# Substitutions in a minibinder against PemK

The target is the growth inhibitor PemK from Parvularculaceae, or possibly one domain of it.

Target sequence: MSLPDPVPGLVIRHAFLWSHEAARGQSEAAKTRPCAIVVAAAQGENGALRVTVAPITHSPPEDETTCVELPAEIARELGFDDDRQWLRFDELNYFDWPGFDLSPVPGESGRYDYGMLPRRFFETAKALILARIRAGKRTSIVNRNV

Starting binder sequence: MRFEEMSSEELRALFREILEAARRRGVAPTDRVWEKGERYSDAELARLLELTARAGGSPAAMGSWFRFLLEDDR

Folding the sequences together gives this model.
């Protein structure tokens, strides 16, 4: 089986763990969901890749600075439904690739990614992430290498 | 680590060290990354270091985060 190369903007299916779940002592996510890779970095001499992912969710934001809505055409290109969806970047997970519970995309054996976020959309998310960090806004990060 | 408690000199030295370490690992941050980081306030730079340390765990990973966040030209 051949896994995709983990690069920024790639959308994978990951067992994403929310910060409130981790705070309650959960070590396993309730379900898998589409997640976008924001950073992939080599770890030391062994070449292991550490990826940080942001979840895609149908939950409307209470704070618009935490997310960016996926335009319908992007969602369709990734094979998503027609419901509104947001890339949420105030909640992140990281793990060493390929990680626990990387799941195949539904309906296709052997496929482990939905495709890439368009560059212009991804650049919008980057600008918002940076703005939040500079302003001192909270970003939760959960280590999945347990 | 409490980056917000570091002196300005220590904070800036650490930032440069991290970018240099990332460069040695083949993550080649551009002059723009150096330039943007140098222009941030101590508080902003401390916040960047804190987040990237929590997410990266190594100088190369922290450098990759800086490249991701700061290499964005319009």
């Amino acid at each position: 089986m051949s896994l995709p190369d983990p690069v920024p903007g790639l959308v994978i299916r990951h067992a994403f763990l929310w910060s409130h779940e981790a705070a309650r002592g959960q070590s396993e996510a309730a379900k898998t969901r589409p997640c976008a890779i924001v950073v992939a970095a080599a770890q030391g001499e062994n070449g292991a890749l550490r990826v940080t992912v942001a979840p895609i969710t149908h939950s409307p934001p209470e704070d618009e600075t935490t997310c960016v809505e996926l335009p319908a055409e992007i969602a369709r290109e990734l094979g998503f439904d027609d419901d509104r969806q947001w890339l949420r970047f105030d909640e992140l997970n990281y793990f060493d690739w390929p990680g626990f519970d990387l799941s195949p995309v539904p309906g296709e054996s052997g496929r482990y990614d939905y495709g890439m976020l368009p560059r212009r959309f991804f650049e919008t998310a980057k600008a918002l992430i940076l703005a939040r960090i500079r302003a001192g806004k909270r970003t939760s990060i959960v280590n999945r290498n347990v | 680590m409490r980056f917000e408690e570091m002196s300005s000199e220590e904070l800036r030295a650490l930032f440069r060290e991290i970018l240099e370490a990332a460069r040695r690992r083949g993550v080649a941050p551009t002059d723009r990354v150096w330039e943007k980081g140098e222009r941030y306030s101590d508080a902003e730079l401390a916040r960047l270091l804190e987040l990237t340390a929590r997410a990266g765990g190594s100088p190369a990973a922290m450098g990759s985060w800086f490249r991701f966040l700061l290499e964005d030209d319009r």

Every structure here, and every verdict on whether binding rises, falls or holds, is computed rather than measured.

## Around the target's I133, R134 and I141

Q: In step 1, the starting binder serves as the parent sequence, the best design so far. Are Y40→P and F68→L together predicted to be tolerated without loss of affinity?

A: No, predicted affinity falls sharply. In the parent, loop residue Y40 rests against target R134, while F68 in helix 4 lies among target V38, V39, F122, K126 and I129. The variant cannot be placed reliably on the target, and either substitution could be responsible.

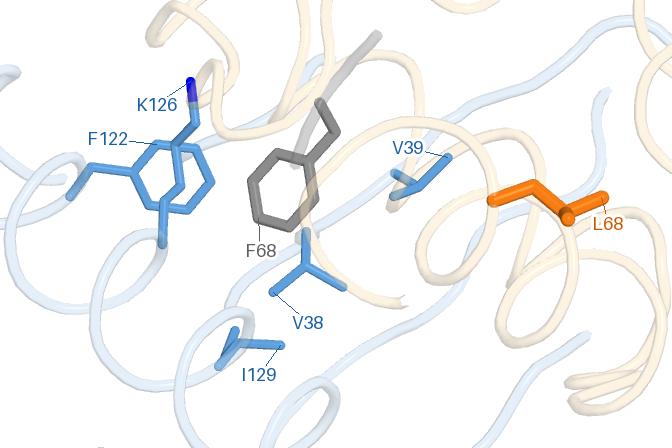
F68→L overlaid on the parent's pose near target V38, V39, F122, K126 and I129, with the old side chain gray, the new one orange and target residues blue. Here and below, any dashes link polar atoms that lie close in one sampled model; the text follows the consensus of the predictions, so the two can differ.

Q: For step 2, what is the expected affinity change for the binder with Y40→H and A55→R?

A: A large decrease, with no dependable binding pose. Histidine offers target R134 a smaller, more polar ring. Arginine puts a long, charged side chain where loop residue A55 meets the hydrophobic target I141. Both are plausible costs, but this pair cannot separate them.

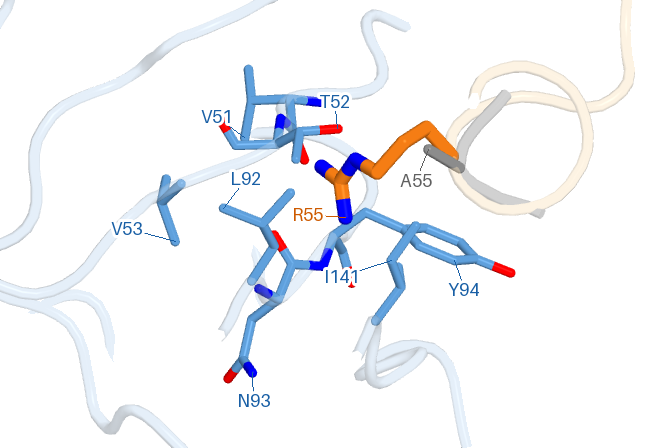
A55→R overlaid on the parent's pose near target T52, L92, Y94 and I141.

Q: Step 3 makes A55→F alone. Is that good or bad for predicted binding?

A: Bad. Where alanine touches only target I141, phenylalanine also reaches target T52 and Y94, and its backbone hydrogen-bonds to target R50. These contacts look favorable and do not explain the decline. The parent sequence stays.

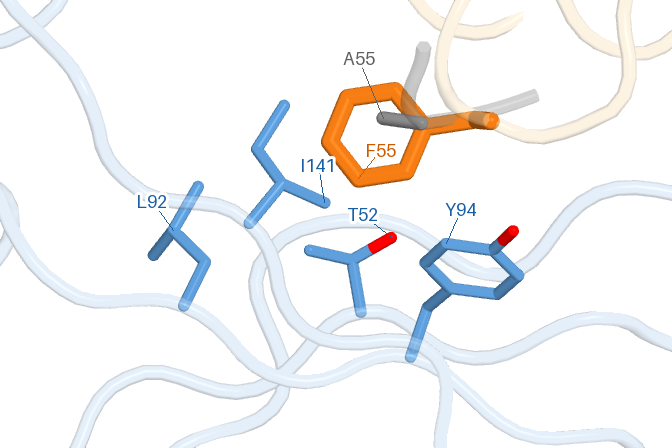
A55→F beside target T52, L92, Y94 and I141.

Q: In step 4, is the L48→F variant predicted to bind worse than the parent sequence?

A: Yes, worse. L48 in helix 3 touches target I133, and phenylalanine adds target L130. Elsewhere, binder W65 loses target L92, and binder F68 trades its packing with target K126 and I129 for P8. The bulkier ring may unsettle how helix 4 sits.

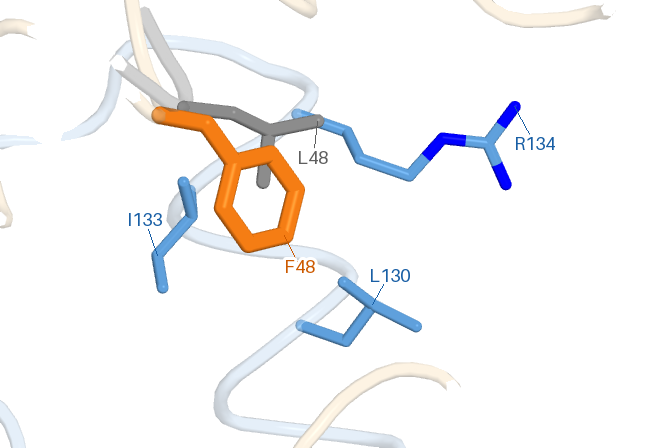
L48→F beside target L130, I133 and R134.

Q: If the binder carried R47→I and L51→I, as in step 5, would its predicted binding get stronger?

A: No, it would weaken greatly, leaving no trustworthy pose. In the parent, R47 hydrogen-bonds to the backbone of target R134 and touches G136, while L51 lies against target I133, T139 and I141. Isoleucine's side chain cannot hydrogen-bond, and its branching near the backbone could fit poorly at either helix 3 position.

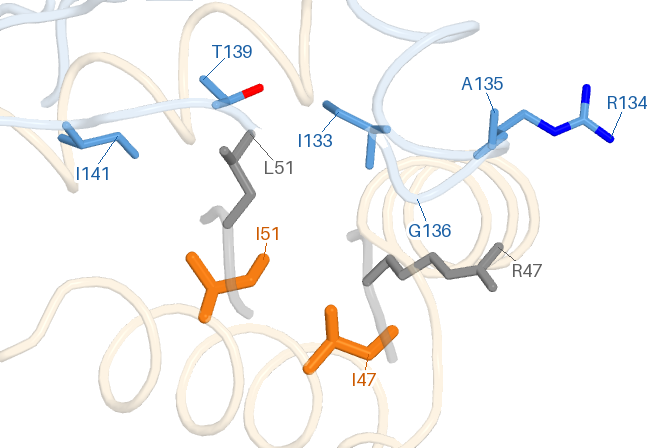
R47→I and L51→I overlaid on the parent's pose near target I133, R134, G136, T139 and I141.

Q: Step 6 pairs L51→A with S64→V. Are they tolerated without loss of predicted affinity?

A: No, predicted affinity drops. A51 keeps target I133 but no longer reaches T139 or I141, while V64 in helix 4 touches target A41 as serine does. Binder L48, W65 and F68 also lose target I133, L92 and I129, respectively. Thinner hydrophobic packing is a likely cause, though the valine may contribute.

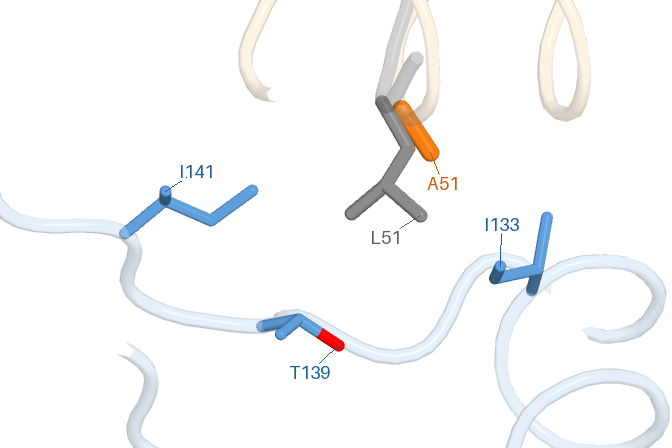
L51→A beside target I133, T139 and I141.

## Helix 4 and the binder's tail

Q: What is the expected affinity change for the A61→V variant of step 7?

A: An increase. A61 in helix 4 only grazes target A41, A42 and Q43, whereas valine sits against target A41 and R50. Its extra methyl groups probably fill spare room, outweighing the lost contact between binder L48 and target I133. This variant becomes the parent sequence.

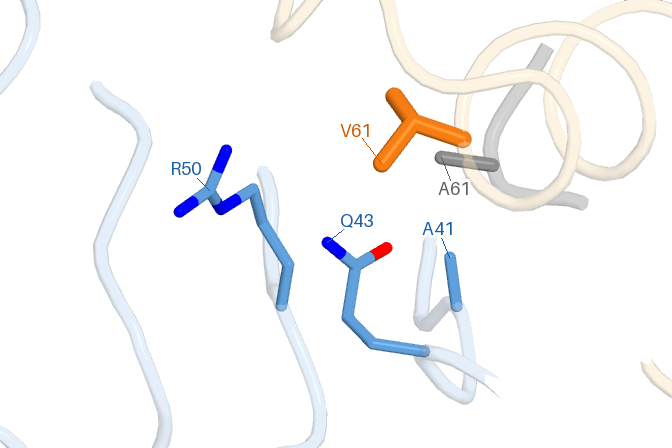
A61→V beside target A41, Q43 and R50.

Q: Is L69→K, in step 8, good or bad for predicted binding?

A: Very bad. L69 in helix 4 nestles against target I129, L130 and I133, a hydrophobic face of a target helix. With lysine, no convincing complex emerges, probably because burying a charge among those side chains is costly.

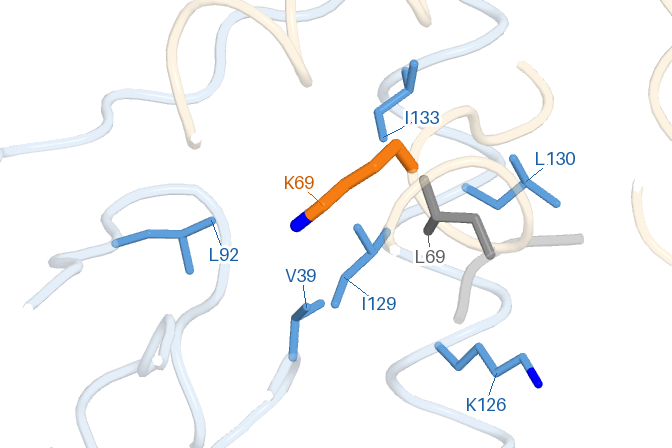
L69→K overlaid on the parent's pose near target K126, I129, L130 and I133.

Q: In step 9, is the D73→L variant expected to bind worse than the parent sequence?

A: Yes, worse. D73 in the tail has no consistent target partner. Leucine touches target E123, a charged residue with little to offer a hydrophobic side chain, and binder S58 loses its hydrogen bond to target Q43. These contacts give no firm explanation.

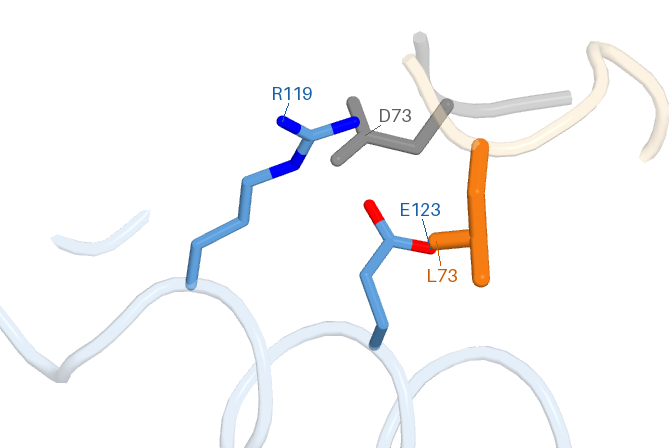
D73→L beside target R119 and E123.

## The target's strands and adjoining helix

Q: If the binder carried R47→N and A55→F, as in step 10, would its predicted binding get stronger?

A: Yes, it would. N47 gives up arginine's contact with target I133 but keeps G136 and the hydrogen bond to the R134 backbone. A55 merely brushes the target in this parent, while F55 spreads over target T52, L92, Y94 and I141 and hydrogen-bonds through its backbone to R50.

Binder L48 regains target I133 and binder A60 meets target Q43, although binder L51, S58 and L69 lose target I141, Q43 and I129, respectively. Since A55→F alone fares worse in step 3, the gain may come from N47, or from how F55 fits alongside N47 or V61. Both substitutions join the parent sequence.

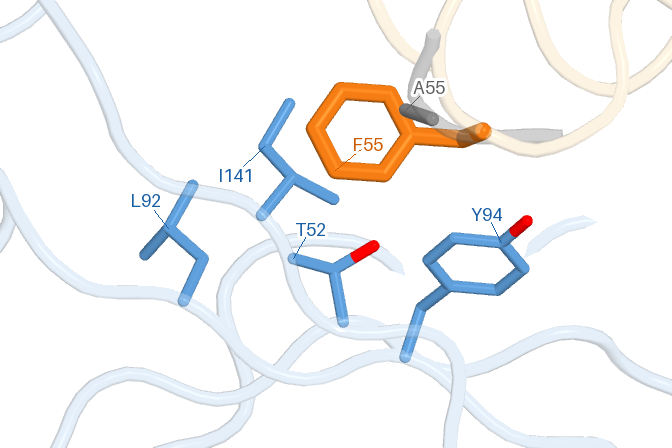
A55→F beside target T52, L92, Y94 and I141.

Q: In step 11, are E44→G and A60→K predicted to be tolerated without loss of affinity?

A: No, the predicted loss is large and the pose uncertain. Glycine removes the salt bridge between binder E44 and target R134, and may loosen helix 3. Lysine adds bulk and charge where A60 in helix 4 touches target Q43. Their effects cannot be told apart here.

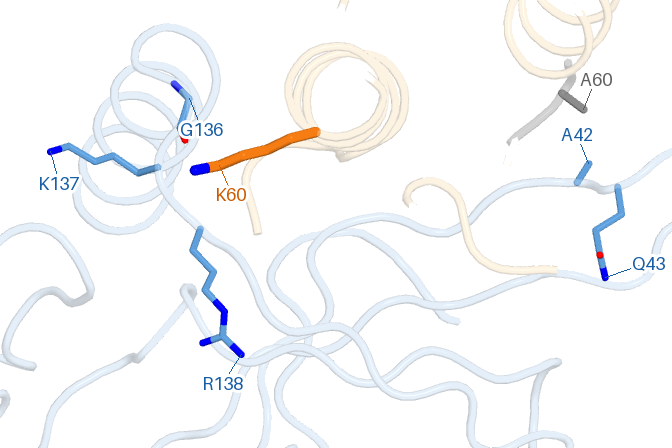
A60→K overlaid on the parent's pose near target A42, Q43, K137 and R138.

Q: What is the expected affinity change in step 12, with L69→F and L70→K?

A: A large decrease, and no reliable pose. In the parent, both helix 4 leucines touch target L130, and L69 also touches I133. Phenylalanine may be too bulky for this spot, or lysine too polar, or both.

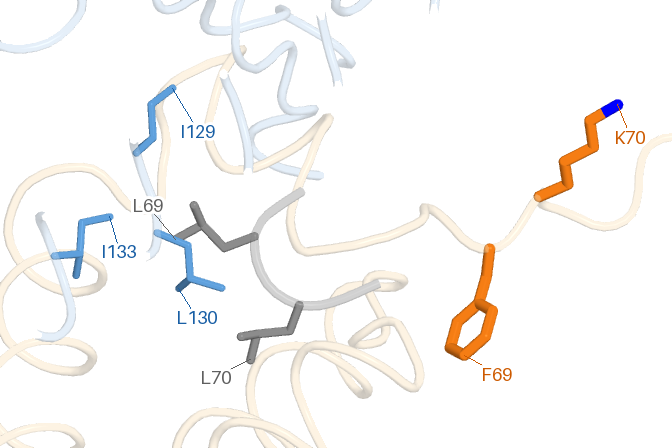
L69→F and L70→K overlaid on the parent's pose near target I129, L130 and I133.

Q: Good or bad for predicted binding: R54→H, in step 13?

A: Bad. R54 in helix 3 leans on target I141 and hydrogen-bonds to the backbone of target T139. Histidine keeps only I141. Binder N47 also shifts from target R134 and G136 to I133, so the cost may lie in this wider rearrangement rather than in the missing T139 bond alone.

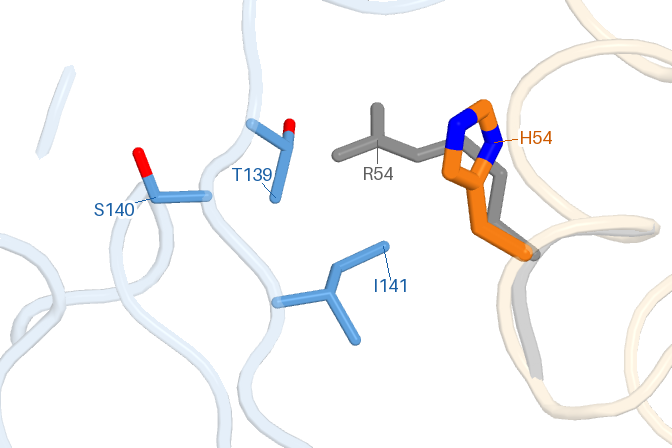
R54→H beside target T139, S140 and I141.

## Helix 3 and the edges of the interface

Q: In step 14, is the E44→N variant predicted to bind worse than the parent sequence?

A: Yes, far worse, with no well-defined complex. Asparagine is polar, but shorter than glutamate and uncharged, so it cannot form the salt bridge with target R134. Because this substitution comes alone, it suggests that the charge pair is an anchor, which also fits step 11.

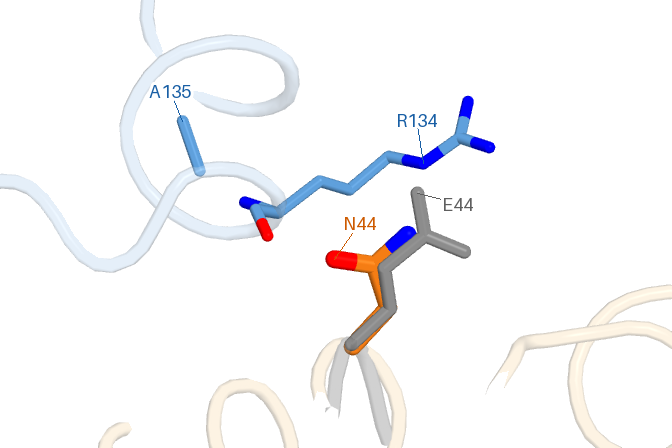
E44→N overlaid on the parent's pose near target R134 and A135.

Q: If the binder carried E38→G and L51→F, as in step 15, would its predicted binding get stronger?

A: Yes, it would. Position 38 in helix 2 makes no lasting target contact as either residue. F51 meets target I133 and T139, just as leucine does. The ring may cover them more fully, or glycine may act through the binder's fold, but unchanged partners leave the cause open. The parent sequence takes both substitutions.

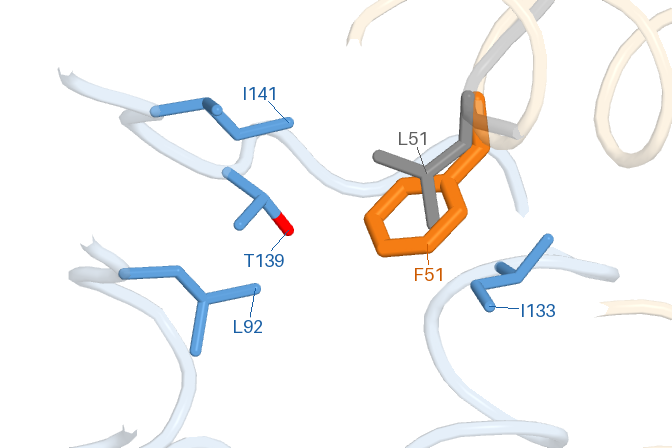
L51→F beside target L92, I133, T139 and I141.

Q: In step 16, are R54→Q and F68→V tolerated without loss of predicted affinity?

A: Yes, predicted affinity is about the same. Q54 keeps target I141 but loses the T139 hydrogen bond. V68 gives up target V38 and F122 while keeping V39 and K126, including its backbone hydrogen bond to K126. Binder E71 loses its own bond to target K126, and binder F51 gains target L92, which may compensate. Neither the arginine nor the ring seems indispensable here, but the parent sequence stays.

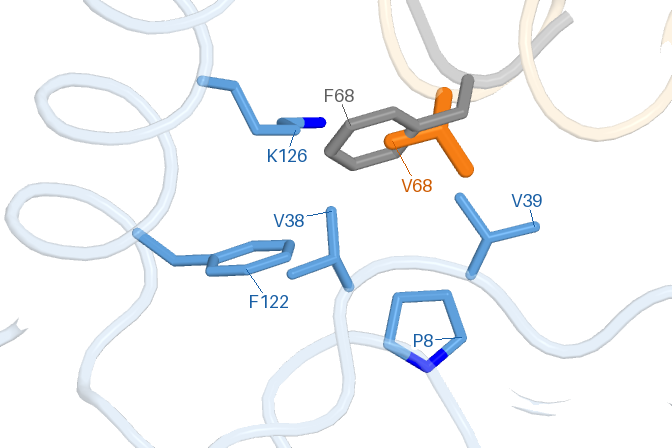
F68→V beside target P8, V38, V39, F122 and K126.

Q: For step 17, what is the expected affinity change with L48→P and E71→W?

A: A large decrease, with no credible pose. In the parent, L48 touches target I133, and the backbone of tail residue E71 hydrogen-bonds to target K126. Proline probably disrupts helix 3, although the tryptophan cannot be ruled out.

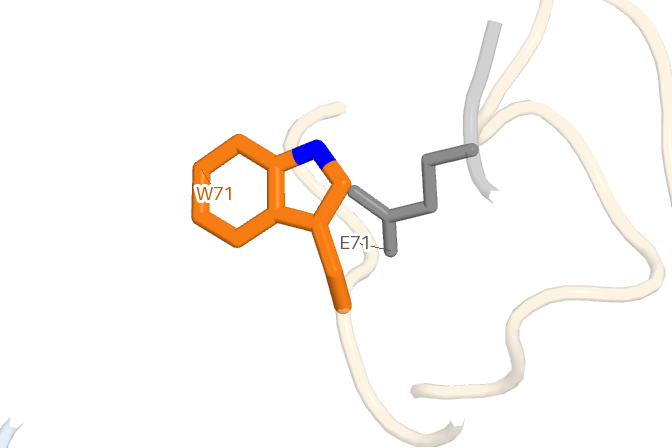
E71→W overlaid on the parent's pose, with no target residue near enough to show.

## What the target wants from a binder

The best design is the parent sequence from step 15, carrying E38→G, R47→N, L51→F, A55→F and A61→V. It is predicted to bind far better than the starting binder, with a confidently modelled interface.

Final binder sequence: MRFEEMSSEELRALFREILEAARRRGVAPTDRVWEKGGRYSDAELANLLEFTARFGGSPAVMGSWFRFLLEDDR

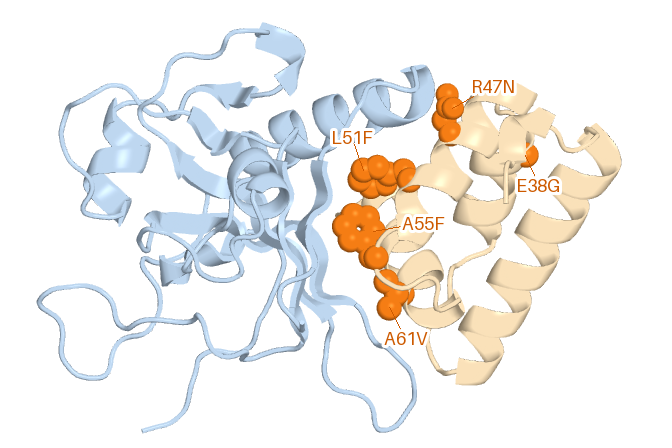
The final complex, with the target pale blue, the binder pale orange and the side chains that differ from the start as orange spheres.

The predictions favor hydrophobic cover for the target's helix: binder L48, F51 and L69 on target I133, and binder L69 and L70 on target L130. On the target's strands, they favor a compact valine at binder position 61 against A41 and R50, with binder W65 retained over V38, V39 and T52. Binder F55 suits target T52, L92, Y94 and I141, though its only favorable showing is alongside N47 and V61.

At the polar edge, the predictions favor an acidic binder residue at position 44, paired with target R134. The best design also keeps Y40 against that arginine, and a side chain at 47 that can hydrogen-bond to its backbone. Binder positions 54 and 68 allow some freedom, accepting glutamine and valine together.

The predictions argue against a neutral residue at binder position 44, lysine at 69, phenylalanine at 48, histidine at 54 and leucine at 73. Proline within helix 3 is suspect too, though it is tried only in a pair. Added contacts are not enough: the predictions favor a side chain only when it fits with its neighbors.